Interviewer: What is the target?

Designer: An HPt domain-containing protein from Reichenbachiella sp. 5M10. The design is a 92-residue minibinder.

Interviewer: The target sequence is: MTSKPNMSNIQAMSRGNKTFEDALLTVVRQELPEEILVFEECIAHLRWMDAAECVHKIKHKISLLGMEEAFLRAEEYENQLKKGESFGEVEFRKLLDSMKTFLEL

The starting binder is: MKKKKKKKREELRKLFAAFKKKFLILKEIKKNSKDGDDIEDDINFYAELLFKAANILLEEAFKEAEDDGDDEAIELIEELRDKVYDMYNEVV

Backbone model:
Amino acid sequence: MTSKPNMSNIQAMSRGNKTFEDALLTVVRQELPEEILVFEECIAHLRWMDAAECVHKIKHKISLLGMEEAFLRAEEYENQLKKGESFGEVEFRKLLDSMKTFLEL
Amino acid sequence: MKKKKKKKREELRKLFAAFKKKFLILKEIKKNSKDGDDIEDDINFYAELLFKAANILLEEAFKEAEDDGDDEAIELIEELRDKVYDMYNEVV
Repeated sequence: MTSKPNMSNIQAMSRGNKTFEDALLTVVRQELPEEILVFEECIAHLRWMDAAECVHKIKHKISLLGMEEAFLRAEEYENQLKKGESFGEVEFRKLLDSMKTFLEL
Repeated sequence: MKKKKKKKREELRKLFAAFKKKFLILKEIKKNSKDGDDIEDDINFYAELLFKAANILLEEAFKEAEDDGDDEAIELIEELRDKVYDMYNEVV
């Protein structure tokens, strides 16, 4: 069972300041949809190295949302893409869906 | 109204003092990191995240200050933008 997105790391950064927490979430909400769109375009055109760069950016947001196991799986997927392989794509897409649901996207 | 505006400006100063502390922590961690450490990418990510979050808050504060006609708040916000930009650039 994959770890669910959570607020633990954002809360640690903000030390409980709600305004700060909301600003951090706003940044993630603004950036993630575009990063996913670029990822999808890269995959559709078999641009594996460019897709790996998108996964690299997204995995930092995975870590920010407290999903340490998912971060490691995304890192493995990034490495597969660098080798020109697509193994792990289905699992990564499920992870993206869970992030979008948590962020209300 | 006058007291409410002054309190809002004080809250903004306190919030950005907290941002300054976070940028200083990131700068110190990066300064103390060894060549070959993997943390530089993480530090740059967090610095950029802080920079963007601060700018979002400053934009919201600017719109409110314009609506209130609070010229002192507008001047403070312009000063804080410059400080945040400088602190970010000192990290990355």

Where is the site?

Designer: It is mostly helical, with nonpolar target residues such as Met13, Phe20, Ala23, Leu24, Val27 and Leu64, and polar ones such as Glu31, His56, His60 and Lys61. Arg15 and Asn17 lie in a loop. The binder faces it with helices 1 and 2. Every structure and binding effect here comes from a model, with no assay behind it.

Interviewer: Each round changes the best binder so far, the baseline. Would Glu11→Asn be worth keeping?

Designer: Yes, predicted binding improves, so this becomes the baseline. The swap removes a negative charge from helix 1, but neither side chain holds a lasting contact with the target. The contacts don't explain the gain.

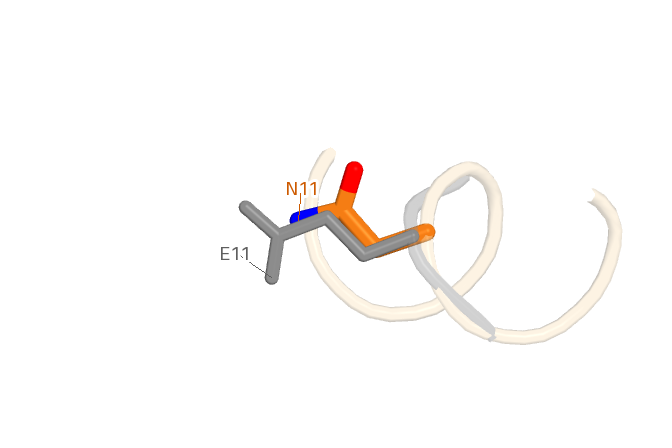
Glu11→Asn, with no target residue near enough to draw; close-ups show the old side chain in gray, the new in orange and target residues in blue. Only one of the repeated predictions is pictured each time, with dashes for its possible hydrogen bonds; only those that persist from model to model count as bonds in the text.

Interviewer: How would the binder fare with Asp41→Ala?

Designer: Likely far worse, so the baseline stands. Asp41, on helix 2, hydrogen-bonds to the target's His56 and His60. Alanine's methyl group cannot do that, and the model no longer places the binder reliably. Those bonds may help anchor it.

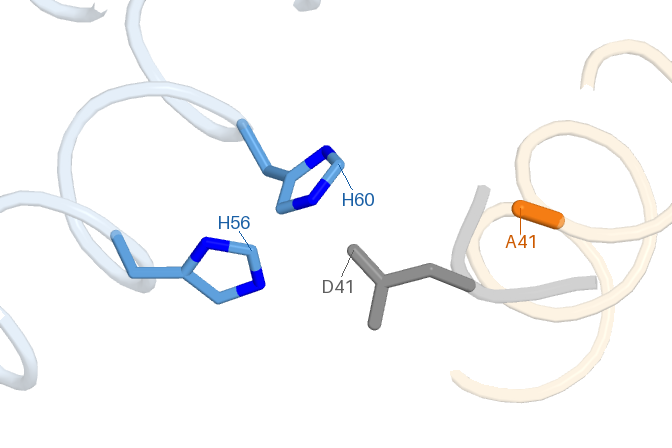
Asp41→Ala with target His56 and His60.

Interviewer: Is binding stronger or weaker with Ser33→Asn?

Designer: Stronger, by prediction, and the swap is carried forward. This loop position stays clear of the target before and after. Elsewhere, binder Leu15 now rests against target Phe20, so the benefit may be indirect.

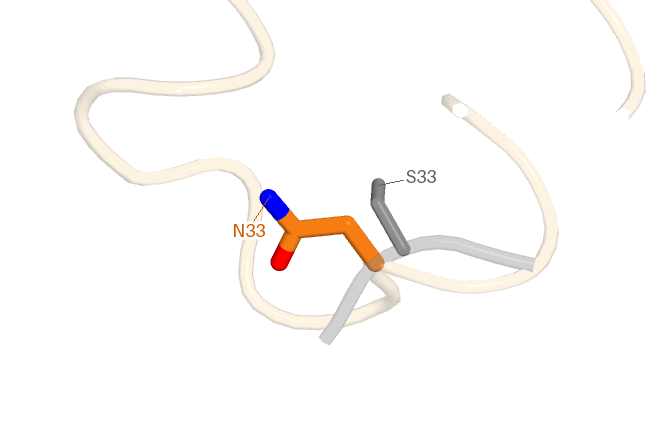
Ser33→Asn, with no target residue near enough to draw.

Interviewer: How would you classify the effect of Asp41→Ser?

Designer: A large predicted decrease in binding, so Asp41 stays. Serine keeps the hydrogen bond to target His56 but not to His60. Binder Lys22 shifts from target Met13 to Phe20, while binder Leu15 loses Phe20 and Ala53 loses Leu24. A short, neutral hydroxyl seems a poor substitute for a carboxylate bridging the histidines.

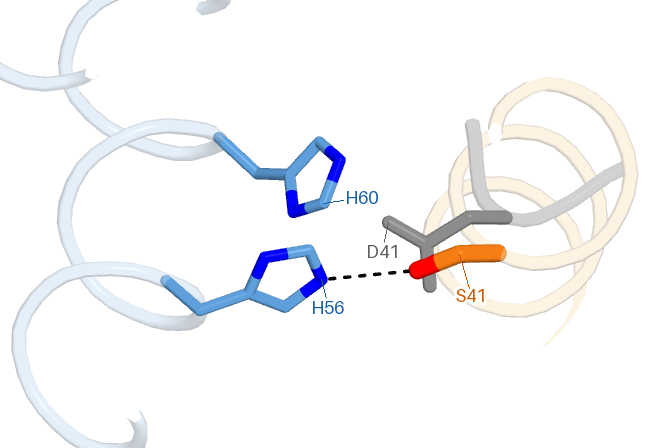
Asp41→Ser with target His56 and His60.

Interviewer: Is Leu15→Val predicted to bind more strongly?

Designer: No, more weakly, and it is dropped. Leucine reaches from helix 1 to the target's Phe20, whereas valine only grazes Asn17. Both are hydrophobic, but valine is probably too short to cover the ring.

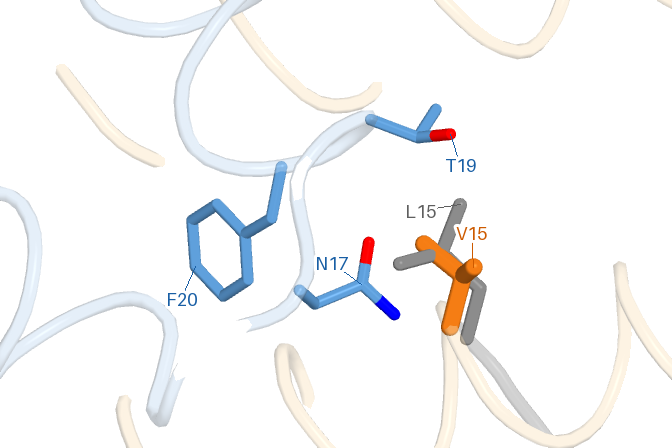
Leu15→Val with target Asn17, Thr19 and Phe20.

Interviewer: Is binding preserved, improved or reduced after Ala18→Ile?

Designer: Improved in the prediction, making this the new baseline. Alanine, on helix 1, has no consistent partner, but isoleucine reaches the target's Asn17 and Phe20. Burying more surface there plausibly outweighs the contacts that binder Leu49 and Leu50 lose with target Met13.

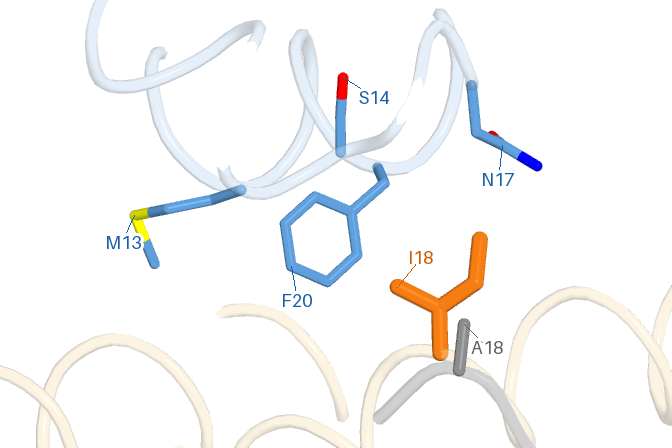
Ala18→Ile with target Met13, Ser14, Asn17 and Phe20.

Interviewer: Would Ala53→Phe be worth adopting?

Designer: No, predicted binding falls steeply, so alanine remains. Ala53, on helix 2, nestles against the target's Ala23 and Leu24. With phenylalanine, the model finds no trustworthy arrangement of the complex. The helices probably approach too closely to admit a ring.

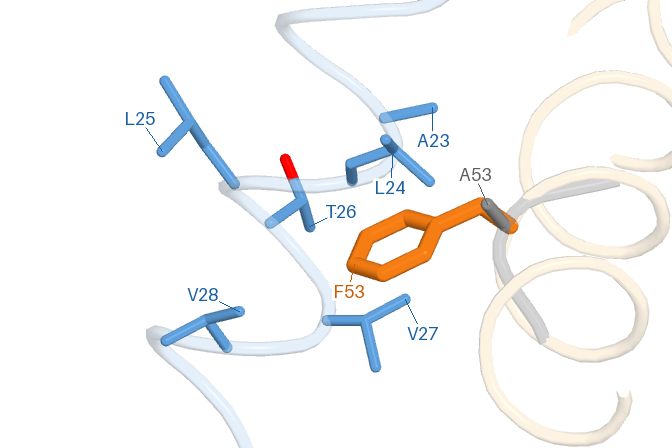
Ala53→Phe laid onto the earlier design's pose, with target residues including Ala23, Leu24 and Val27.

Interviewer: How would Phe19→Tyr compare with the baseline?

Designer: It is expected to bind much worse, and is set aside. Either ring on helix 1 meets the target's Phe20. Binder Leu49 regains target Met13, but binder Leu15 loses Phe20 and Asp41 sits less snugly against His56. The added hydroxyl may be awkward in this nonpolar cluster.

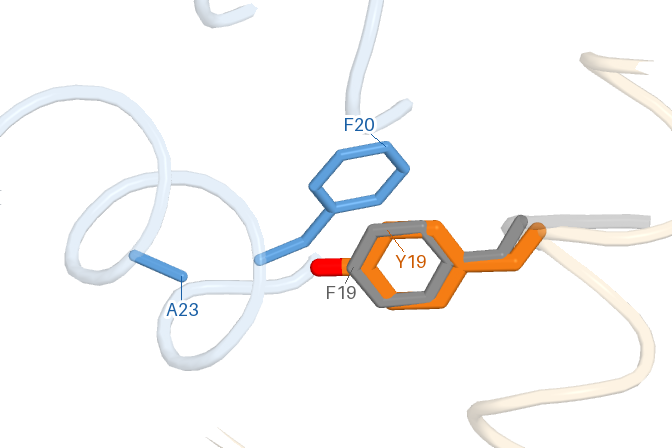
Phe19→Tyr with target Phe20 and Ala23.

Interviewer: Stronger or weaker with Leu49→Tyr?

Designer: Much weaker, the model predicts, so leucine stays. From helix 2, it fits against the target's Leu24, Val27 and Leu64. Tyrosine gives up Leu24 and reaches target Lys61, forming a hydrogen bond. Binder Leu50 regains Met13, but binder Phe45 loses Lys61, Leu15 loses Phe20, and Asp41 loosens against His56. A new hydrogen bond apparently cannot pay for a disturbed hydrophobic fit.

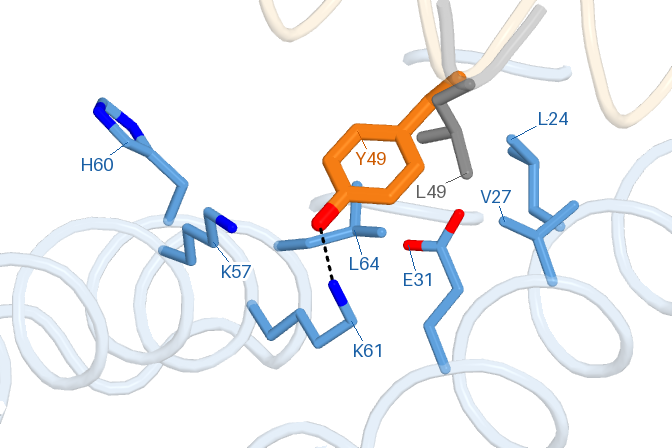
Leu49→Tyr with target residues including Leu24, Val27, Lys61 and Leu64.

Interviewer: Does Leu50→Val increase binding, decrease it or leave it unchanged?

Designer: Computed binding decreases, and the baseline holds. Valine still touches the target's Phe20 from helix 2, but the neighbours rearrange: binder Ala53 gains Phe20, Leu49 gains Met13, and Leu15 loses Phe20. The smaller residue may fill the space less well, and its beta branching is less suited to a helix.

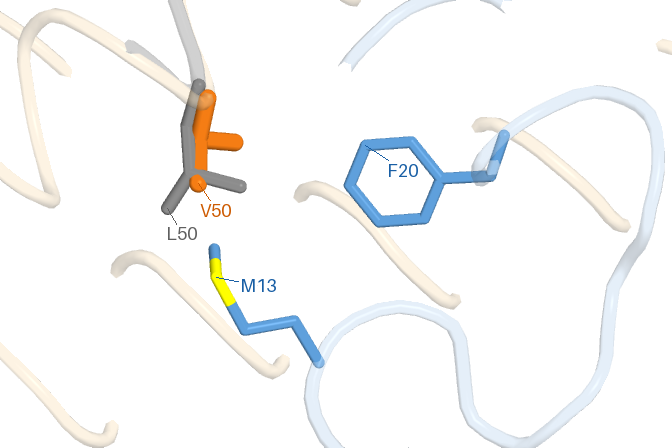
Leu50→Val with target Met13 and Phe20.

Interviewer: Is Asp41→Leu expected to bind more strongly?

Designer: No, more weakly, so it is not kept. Aspartate's hydrogen bonds to target His56 and His60 give way to glancing contacts. The loss is milder than with alanine or serine in earlier baselines, perhaps because leucine retains some bulk. Still, all of them trail aspartate, which suggests the carboxylate matters.

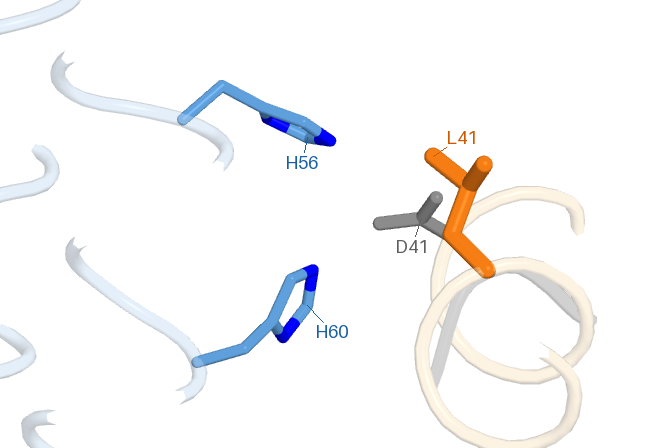
Asp41→Leu with target His56 and His60.

Interviewer: Does Phe19→His preserve, improve or reduce binding?

Designer: It greatly reduces predicted binding, and phenylalanine stays. Histidine still meets the target's Phe20, but binder Leu15 and Ile18 lose that ring, and Ile18 also loses Asn17. New contacts from binder Lys22 to Phe20 and Leu49 to Met13 don't appear to compensate. As with tyrosine, polarity may unsettle the cluster.

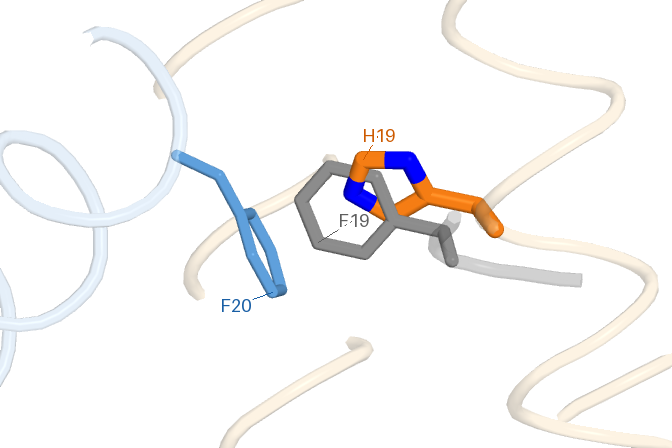
Phe19→His with target Phe20.

Interviewer: Is Tyr46→Val worth keeping?

Designer: No, modelled binding declines. Tyrosine, on helix 2, lies against the target's Met13, which valine only brushes. Binder Lys21 also moves away from the similarly positive target Arg15, but any relief seems insufficient. Methionine's flexible side chain probably benefits from the ring's reach and broad surface.

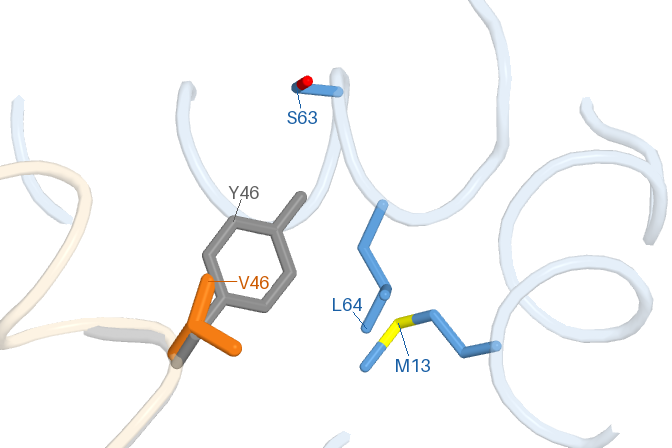
Tyr46→Val with target Met13, Ser63 and Leu64.

Interviewer: How would the binder fare with Phe19→Leu?

Designer: Likely worse, so the baseline is unchanged. Leucine keeps contact with target Phe20, and binder Leu49 and Leu50 regain Met13. However, binder Leu15 slips from Phe20 to Asn17, Phe45 loses Lys61, and Lys22 loses its hydrogen bond to the Met13 backbone. Leucine costs less than tyrosine or histidine, suggesting that being nonpolar helps and phenylalanine's shape adds something more.

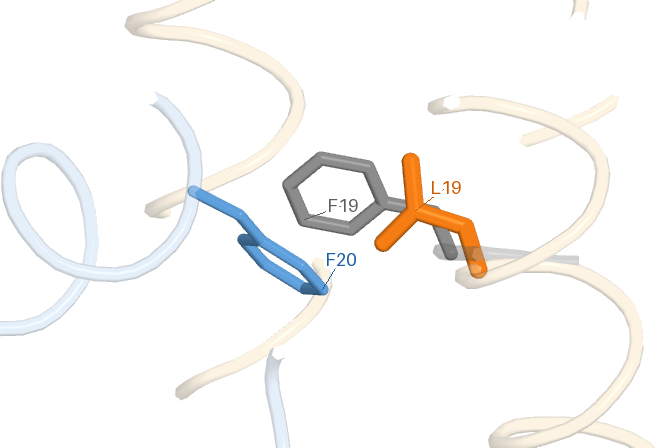
Phe19→Leu with target Phe20.

Interviewer: Stronger or weaker with Ile18→Pro?

Designer: Far weaker in the model, so isoleucine remains. Proline loses the target's Asn17 and only skims Phe20. Binder Leu15 also leaves Phe20, and Lys22's hydrogen bond to the target's Met13 backbone disappears. Proline lacks the amide hydrogen that helical bonding needs, so it may distort helix 1 as well as shortening the reach.

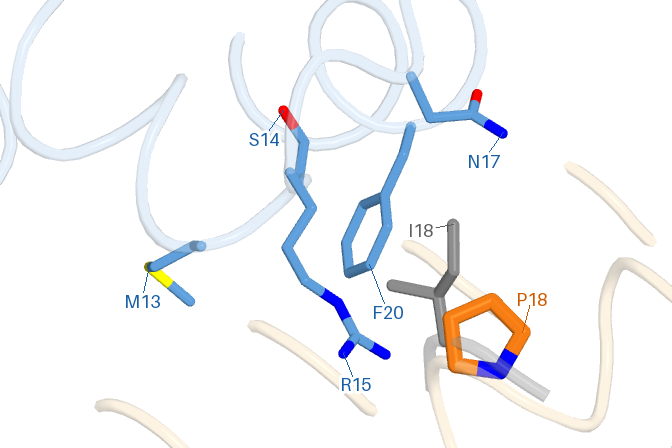
Ile18→Pro with target Met13, Ser14, Arg15, Asn17 and Phe20.

Interviewer: How would you classify Ala53→His?

Designer: As a large decrease in predicted binding, so it is discarded. Alanine's close fit with target Ala23 and Leu24 gives way to a complex the model cannot settle. A polar ring and a nonpolar ring have the same effect here, which points to size.

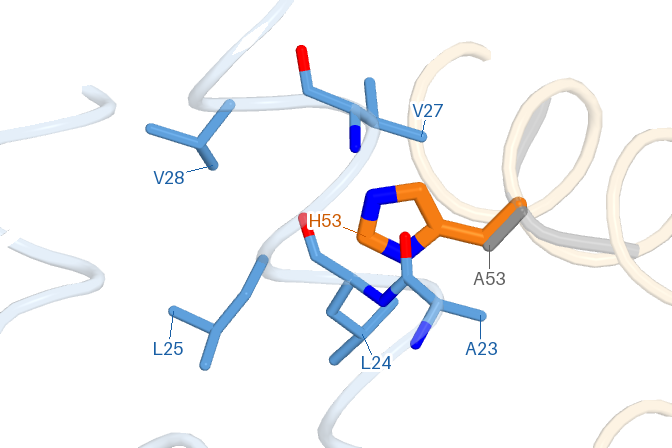
Ala53→His laid onto the earlier design's pose, with target residues including Ala23, Leu24 and Val27.

Interviewer: Is Lys52→Asp predicted to bind more strongly?

Designer: No, more weakly, and lysine is retained. From helix 2, it lies along the target's Val27 and forms a salt bridge with Glu31. Aspartate still touches Val27 but puts a negative charge beside that glutamate, presumably turning attraction into repulsion.

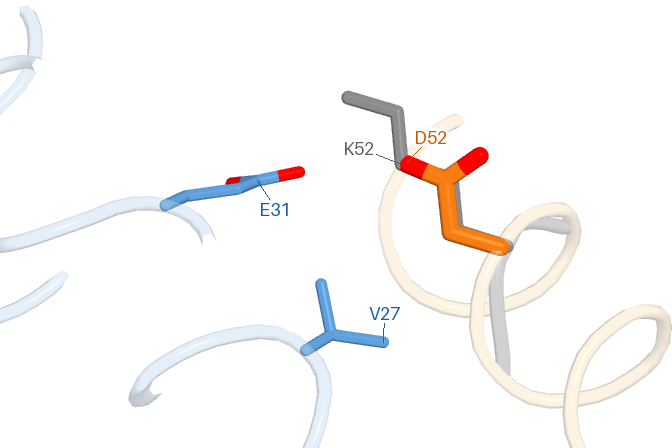
Lys52→Asp with target Val27 and Glu31.

Interviewer: Which design is best overall?

Designer: The one carrying Glu11→Asn + Ser33→Asn + Ala18→Ile. It is predicted to bind far better than the starting binder, and the model is confident about its interface.

Its sequence is: MKKKKKKKRENLRKLFAIFKKKFLILKEIKKNNKDGDDIEDDINFYAELLFKAANILLEEAFKEAEDDGDDEAIELIEELRDKVYDMYNEVV

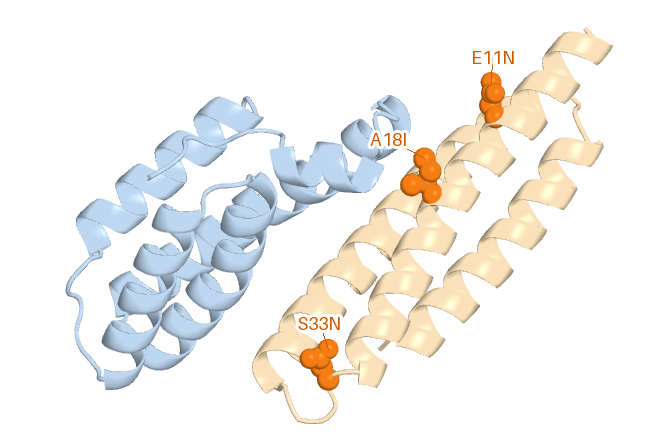
The whole final complex, with the target pale blue, the binder pale orange and side chains that differ from the start as orange spheres.

Interviewer: So what does this target want from a binder?

Designer: The predictions favor a nonpolar cluster around target Phe20, made from binder Leu15, Ile18, Phe19 and Leu50. Along helix 2, they favor Tyr46 to reach target Met13, Leu49 to fit against Leu24, Val27 and Leu64, and a small Ala53 opposite Ala23 and Leu24. Charge should complement the target, with binder Asp41 bridging His56 and His60 and Lys52 pairing with Glu31. Asparagine at binder positions 11 and 33 is also favored, though neither has a direct partner.

On the binder, the predictions argue against rings at 53, tyrosine at 49, proline at 18, polar rings or leucine at 19, and shrinking 15, 46 or 50 to valine. They also disfavor removing the carboxylate at 41 or placing one at 52.